# A nanobody against a HIT family protein

The starting design is a 114-residue nanobody, modelled with all three CDR loops and part of its framework against a HIT family protein from Ligilactobacillus acidipiscis. Every structure and outcome here comes from prediction, and none has been measured.

Target sequence: MCLFCQIIAHQIPSYKIWEGETTLIILDNAQDMNYHMLIMPKKHVTNIMACDQETLSHLIKVIQMISNHCIDHGFTGVNILNANGKAAGQLIQHLHFHLLARKNGWY

Starting nanobody: QVQLVESGGGLVQAEGSLRLSCLVSGDISSNDSMGWYRQAPGKQREFVARIITLFFKDYADSVRGRFTISKDNSKKTLYLQMGSLQPEDTAVYYCRLGLVPSYWGQGTQVTVSS

Co-folded model of the target and the binder:
């Protein structure tokens, strides 16, 4: 059972900031000033290539929702990261997106 | 099973440089993020730099342009190259592996004198 499946099954504690029927958003435990969130389907889907279109479409809508929430609460931008496959840097084989909320620009 | 061993801290004059190292032992294939945090006396621990998905590098605004994070996968070592050091960079620096859960090193003291 992968790390995210254990979190979804309540076997590992997490800071769950939003939970829908099919999607979970958790917050990084460090809780630094540039918030780091993980958005994932509750079902185990390895990567974007294995994900059905309905699930993927819903994931993108959830990512937009939480991004808008960040902007409404004083953040000025977000980075959205997704790696698919070990060669691309995916180390946890459960589809997930990193969202980094930022208050200051790169400059 | 996962162990983080930090080195490279010390005393340095302002405008000087230091390179911190973090040797990671154990299985790191289940962790998407590696990074550096720091804690000055009387302050909360703060983010310094991280690598996400092995490629994306992110820095705190206070260190951007002065610090460089890098990783040598063959040596299982995370580095923090610190340049243009100022007294406000004085802190204990911690290496971190993973997000939930995460693993932390013991910390290494960096002291920047004026």
């Amino acid at each position: 059972m992968c790390l995210f499946c254990q979190i979804i099954a309540h076997q590992i504690p997490s800071y769950k900031i939003w939970e829908g029927e099919t999607t979970l958003i958790i917050l990084d435990n460090a809780q630094d000033m540039n918030y780091h969130m993980l958005i994932m389907p509750k079902k185990h889907v390895t990567n974007i290539m294995a994900c059905d279109q309905e699930t993927l479409s819903h994931l993108i809508k959830v990512i937009q929702m939480i991004s808008n929430h960040c902007i409404d609460h004083g953040f000025t931008g977000v980075n959205i990261l997704n790696a698919n496959g070990k060669a691309a840097g995916q180390l946890i084989q459960h589809l997930h997106f990193h969202l980094l909320a930022r208050k200051n620009g790169w400059y | 099973q996962v162990q983080l061993v930090e080195s490279g801290g010390g005393l340095v004059q302002a405008e000087g440089s230091l390179r911190l190292s973090c040797l990671v032992s154990g299985d790191i294939s289940s962790n998407d993020s590696m990074g550096w945090y720091r804690q000055a006396p009387g302050k909360q621990r703060e983010f310094v730099a991280r690598i996400i998905t092995l490629f994306f590098k992110d820095y705190a605004d206070s260190v951007r342009g002065r610090f460089t994070i890098s990783k040598d996968n063959s040596k299982k070592t995370l580095y923090l190259q610190m340049g243009s050091l100022q007294p406000e960079d004085t802190a204990v620096y911690y290496c971190r592996l993973g997000l939930v859960p995460s693993y932390w090193g013991q910390g290494t003291q960096v002291t920047v004198s004026s």

Residues are numbered sequentially along each chain, not by an antibody scheme. In CDR1, the binder's D32 hydrogen-bonds to the target's H96 and H98 and the backbone of L91 and I92. In CDR2, I52 and F56 rest against strands carrying target L81 and L100, while R50 and D58 form salt bridges with target D32 and R102, respectively. In CDR3, R96 pairs with target D28, and L99, V100 and P101 make nonpolar contacts.

All substitutions are in the binder. Each mutant is built from the running best, initially the starting design, and compared with it.

## R96E

What does reversing a charge in CDR3 do?

Result: R96E is predicted to be deleterious. Arginine's salt bridge with target D28 gives way to a hydrogen bond with target N29. Placing one carboxylate near another is a likely cost.

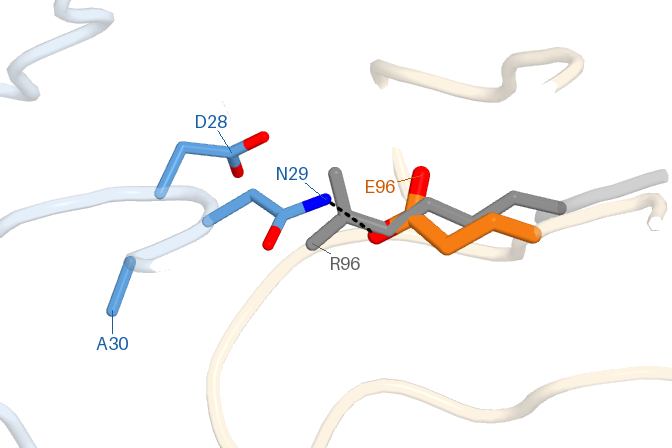
R96E beside target D28, N29 and A30, with the old side chain gray, the new one orange and target residues blue. Throughout, dashed lines are the polar contacts of just the one model drawn; the text goes by what most predictions agree on, which may be fewer bonds.

## I28V, D58Y and L99I

How does one substitution in each CDR play out?

Result: Together they are predicted to be harmful. Y58 lies against target R102 and hydrogen-bonds to N34, but loses aspartate's salt bridge. I99 keeps leucine's contacts with target D28, H36 and L38, and position 28 still only grazes target L91. The lost bridge is a plausible cause, though not an isolated one.

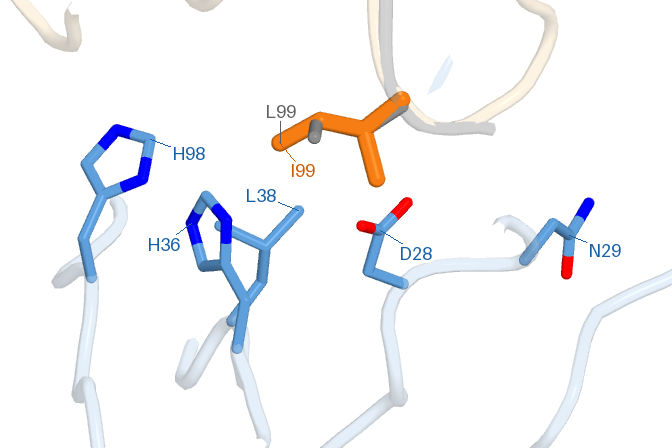
L99I among target D28, H36, L38 and H98.

## P101I

What if isoleucine replaces the proline in CDR3?

Result: The substitution is predicted to be beneficial. Proline touches target L3, whereas isoleucine reaches both L3 and I12, probably covering more nonpolar surface. The gain comes even though the binder's D32 loses contact with target H98. P101I joins the running best.

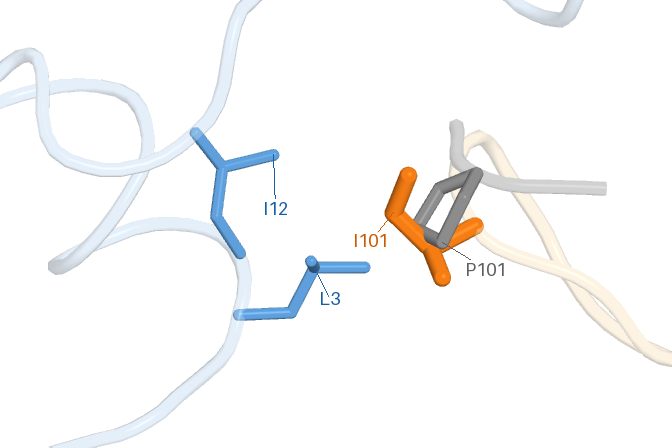
P101I with target L3 and I12.

## S30N, N31F and I101P

What happens when two CDR1 substitutions accompany a return to proline?

Result: The combination is predicted to be neutral. N30 loses serine's contact with target K86 and its backbone hydrogen bond to L91, F31 only skims the target, and P101 gives up target I12. These contacts do not explain the unchanged outcome. The running best keeps I101.

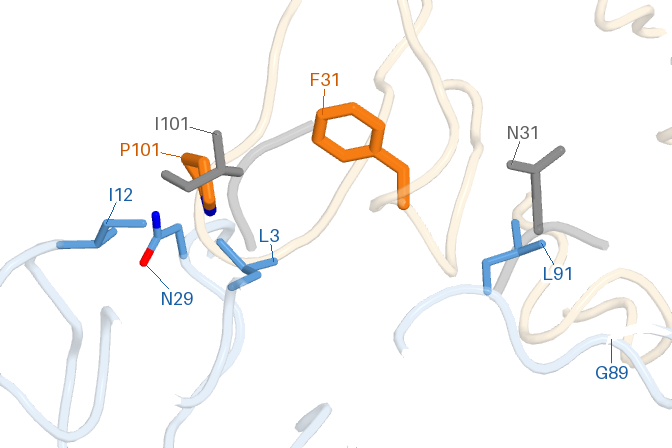
I101P and N31F with target L3, I12, G89 and L91.

## D58Q

Can an amide stand in for the CDR2 aspartate?

Result: D58Q is predicted to be harmful. Uncharged glutamine cannot keep the salt bridge to target R102 and merely brushes L100. A new hydrogen bond from the binder's Y37 to target D32 apparently does not compensate.

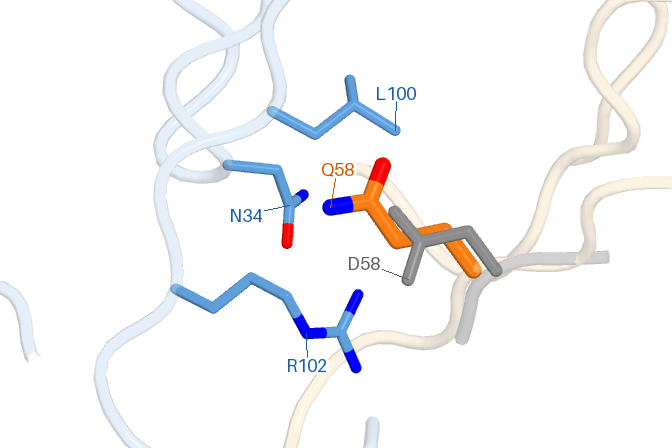
D58Q near target N34, L100 and R102.

## D58T

How does a shorter polar side chain fare there?

Result: Threonine is predicted to be deleterious. It replaces the salt bridge with faint contacts to target L100, R102 and Y107. The binder's R50 gains a bridge to target D28, so the location of a charge pair seems to matter.

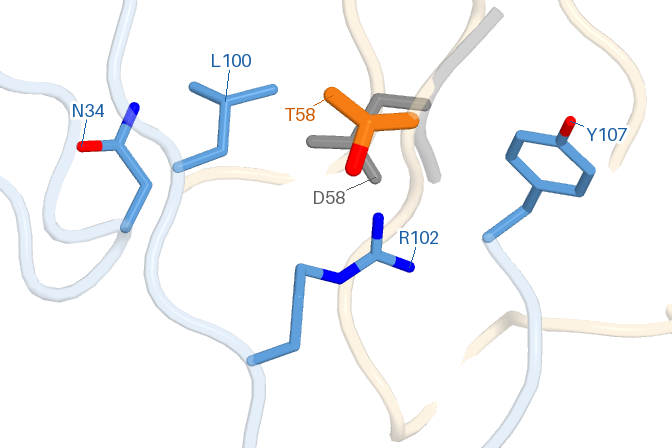
D58T with target N34, L100, R102 and Y107.

## R96N

What does a small, uncharged residue do at CDR3 position 96?

Result: R96N is predicted to be strongly deleterious. Asparagine loses the bridge to target D28 and finds no lasting partner. Nearby, the binder's V100 loses its backbone hydrogen bond to D28, and I101 leaves target I12. This suggests that arginine also helps position CDR3.

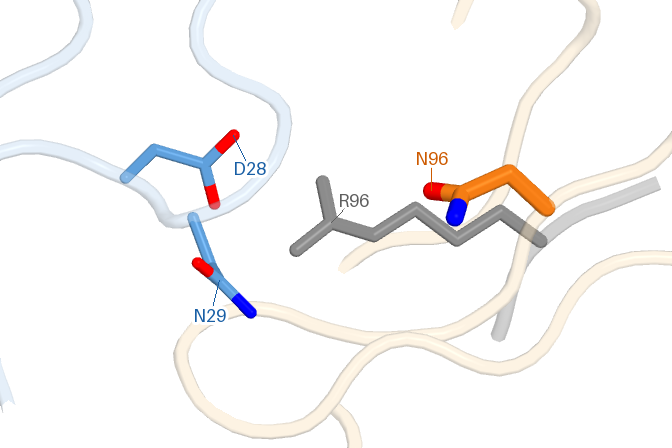
R96N beside target D28 and N29.

## D58E

What if the CDR2 acid grows by one carbon?

Result: The longer acid is predicted to be harmful. Glutamate keeps the salt bridge to target R102, while the binder's L54 loses contact with target A88. Charge alone is apparently insufficient, and aspartate's shorter reach may suit the loop better.

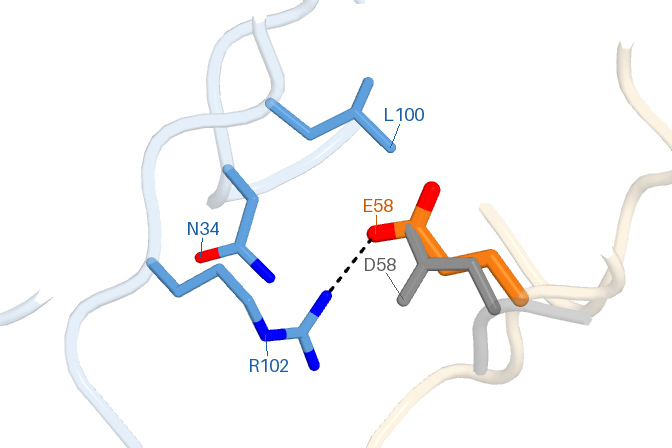
D58E near target N34, L100 and R102.

## S30E, I52T and D58T

How does an acid in CDR1 combine with two threonines in CDR2?

Result: This mutant is predicted to be very harmful. It has no reliable modelled placement, so its contacts are unknown. In the running best, S30 meets target K86 and L91, I52 nestles among H36, L81, H98 and L100, and D58 pairs with R102. D58T is already unfavorable alone, and a smaller, polar residue at 52 may add to the cost.

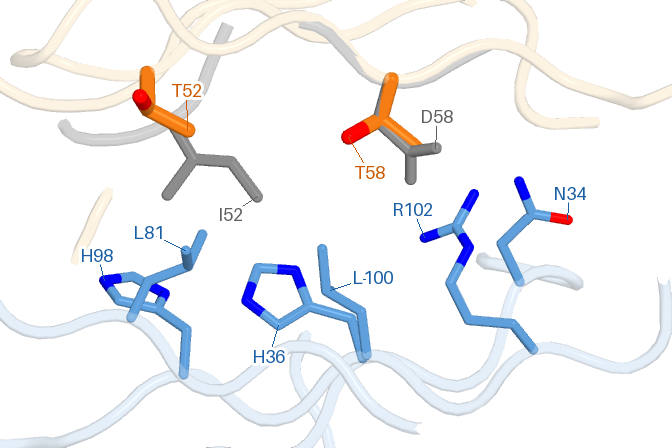
I52T and D58T, laid onto the earlier design's pose, with target H36, L81, H98, L100 and R102.

## D32E

What does lengthening the CDR1 acid do?

Result: D32E is predicted to be helpful. Glutamate keeps aspartate's contacts with target Q90 and L91 and its hydrogen bonds to H96 and the backbone of L91 and I92. It adds a hydrogen bond to target H98, suggesting that the extra carbon helps it reach into this polar site. The running best takes on E32.

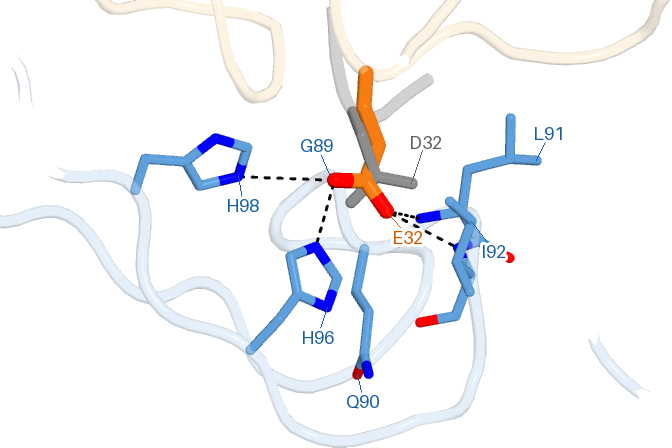
D32E with target Q90, L91, I92, H96 and H98.

## S30R, N31Y and T53N

What follows from two larger CDR1 residues and an amide in CDR2?

Result: The trio is predicted to be beneficial. N53 retains threonine's contact with target A83 and adds hydrogen bonds to H98 and the backbone of G89. Positions 30 and 31 only graze target L91, before and after. The amide is the likeliest contributor, but no mutant tests T53N alone. All three enter the running best.

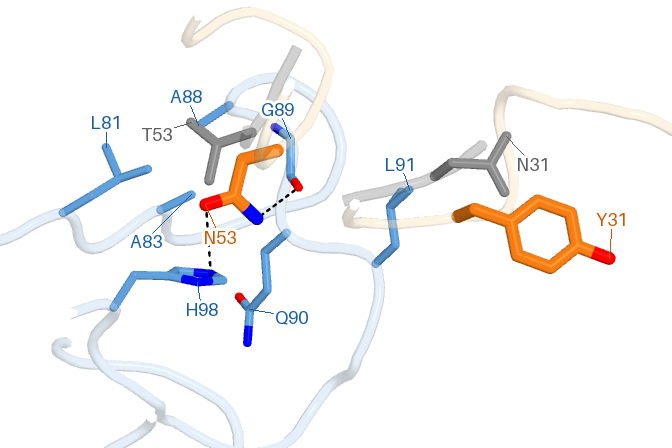
T53N and N31Y with target A83, G89, L91 and H98.

## L99E

Can an acid take the place of the CDR3 leucine?

Result: L99E is predicted to be highly deleterious. Leucine lies against target L38 and H98. Glutamate keeps L38 and gains a backbone hydrogen bond to target N29, but loses H98, as does the binder's N53. A carboxylate probably sits poorly on this partly nonpolar patch near target D28.

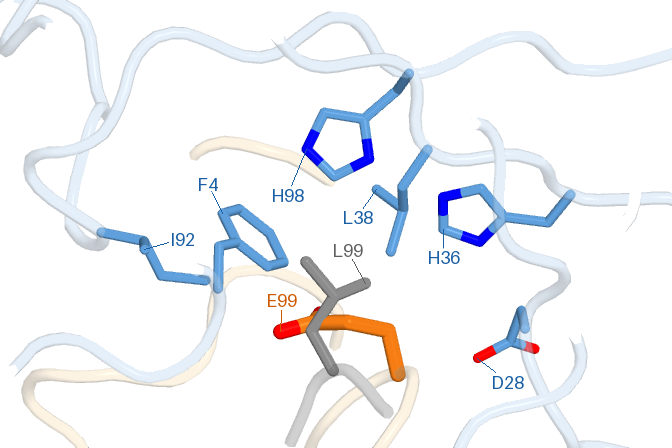
L99E among target F4, D28, L38 and H98.

## E32I, I52V and I101W

How do three nonpolar replacements, one per CDR, fare?

Result: They are predicted to be severely harmful. The mutant cannot be placed on the target with confidence. I32 lacks the carboxylate that bonds to target H96, L91 and I92, V52 offers less bulk near target L81, and W101 brings a large ring where isoleucine meets target I12. Any of these could contribute.

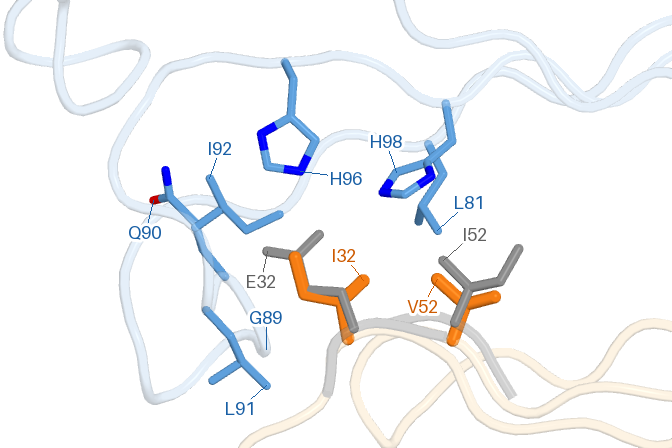
E32I and I52V, laid onto the earlier design's pose, with target L81, L91, I92, H96 and H98.

## Y31F, N53M and L54G

What comes of removing a CDR1 hydroxyl while reshaping CDR2?

Result: The set is predicted to be harmless, with no clear gain. M53 trades asparagine's hydrogen bonds for broader contact with target L81, N82, A83, G89 and H98. G54 loses leucine's hold on target G89 and L91, and position 31 stays peripheral. Gains and losses may cancel, and the running best stands.

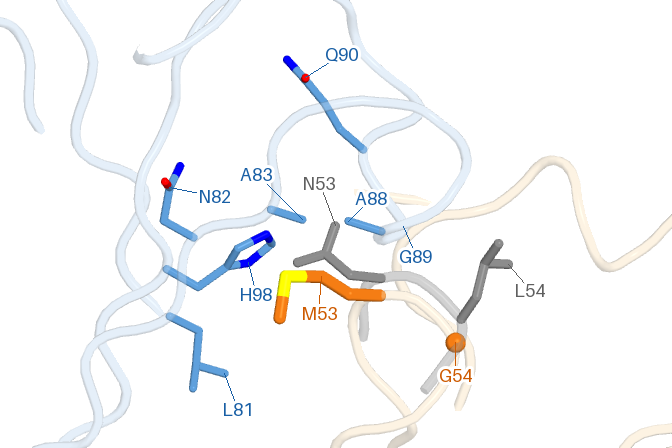
N53M and L54G with target L81, N82, A83, G89 and H98.

## F55Y

Does adding a hydroxyl to this CDR2 ring matter?

Result: F55Y is predicted to be neutral. Either ring rests on target A88, in a helix, and the hydroxyl finds no partner. The running best keeps phenylalanine.

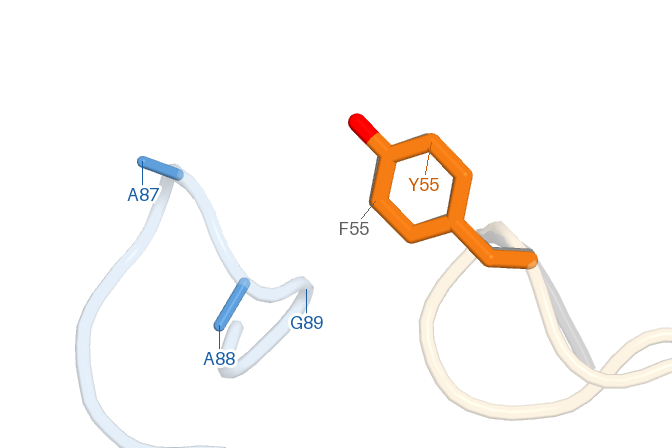
F55Y beside target A87, A88 and G89.

## Y59F

Does removing a hydroxyl farther along CDR2 matter?

Result: The change is predicted to be harmless, but no better. Both rings make only glancing contact with target R102, so the hydroxyl probably contributes little. Y59 stays.

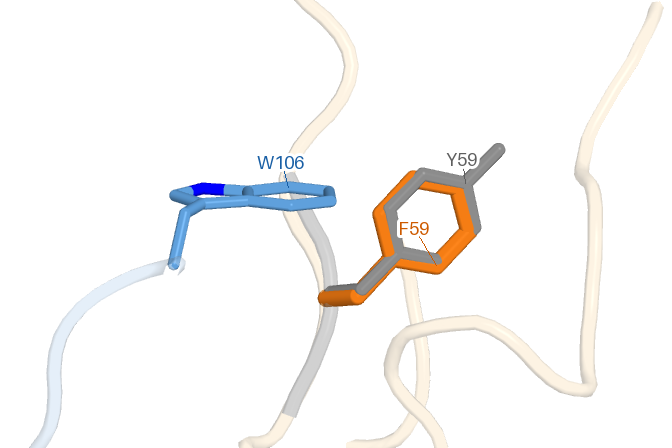
Y59F with target W106.

## N53P

What does proline do at CDR2 position 53?

Result: N53P is predicted to be deleterious. Proline still touches target G89 and H98, but loses both hydrogen bonds and the contact with A83. Unlike methionine, it offers no broader contact in exchange, and it may also constrain the loop.

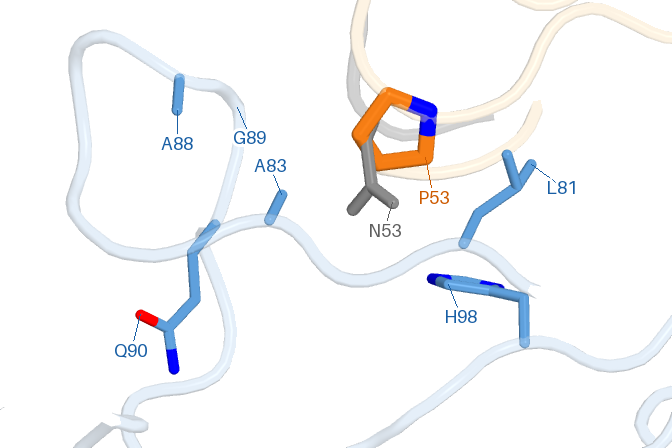
N53P with target A83, G89 and H98.

## R96Y

Can an aromatic ring replace the CDR3 arginine?

Result: Tyrosine is predicted to be harmful. Arginine pairs with target D28 and leans on A30, whereas tyrosine makes no persistent contact. With glutamate and asparagine also unfavorable, the site seems to prefer a long, positive side chain.

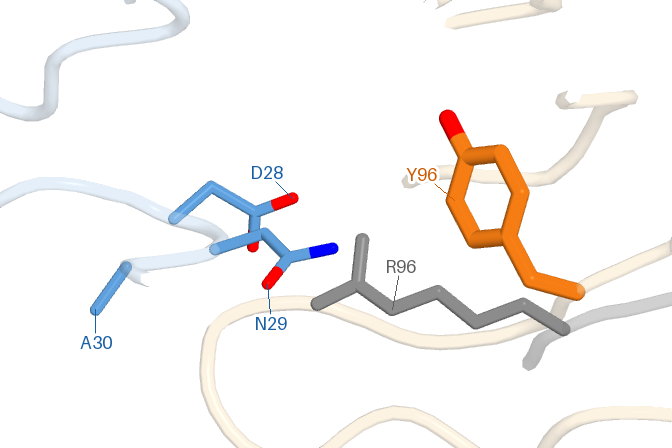
R96Y beside target D28, N29 and A30.

## The overall best design

The overall best carries S30R, N31Y, D32E, T53N and P101I. It is predicted to be far better than the start, and its interface is modelled with confidence. Here the binder's N53 hydrogen-bonds to target H98, while E32 no longer does.

Final nanobody: QVQLVESGGGLVQAEGSLRLSCLVSGDISRYESMGWYRQAPGKQREFVARIINLFFKDYADSVRGRFTISKDNSKKTLYLQMGSLQPEDTAVYYCRLGLVISYWGQGTQVTVSS

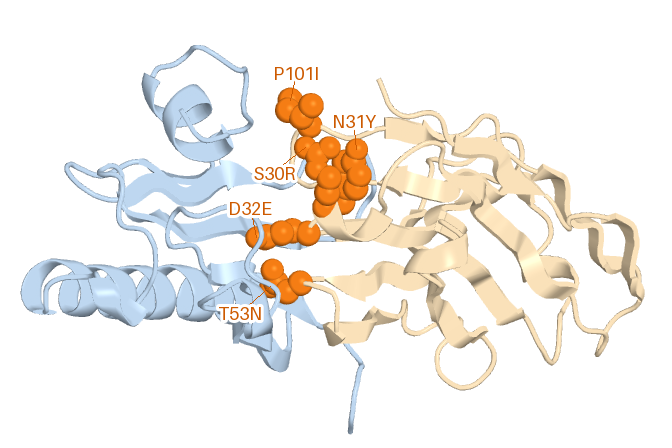
The final complex, with the target pale blue, the binder pale orange and side chains that differ from the start as orange spheres.

## What this target wants from a binder

The predictions favor two charge pairs: the binder's R96 with target D28, and its D58 with target R102. Every replacement tried at either position is unfavorable, even glutamate at 58.

Around the target's histidines, they favor glutamate at binder position 32, bonding to H96 and the backbone of L91 and I92. Asparagine suits position 53, beside target G89 and H98, and methionine is tolerated there in combination with other substitutions.

Nonpolar side chains complete the modelled interface: L99 against target L38, I101 against target I12, and I52 among target H36, L81, H98 and L100. Support for I52 is less direct, since it changes only in triple mutants. Binder positions 31, 55 and 59 appear to accept either phenylalanine or tyrosine.

The predictions argue against an acid at binder position 96 or 99, proline at 53, and altering several central contacts at once.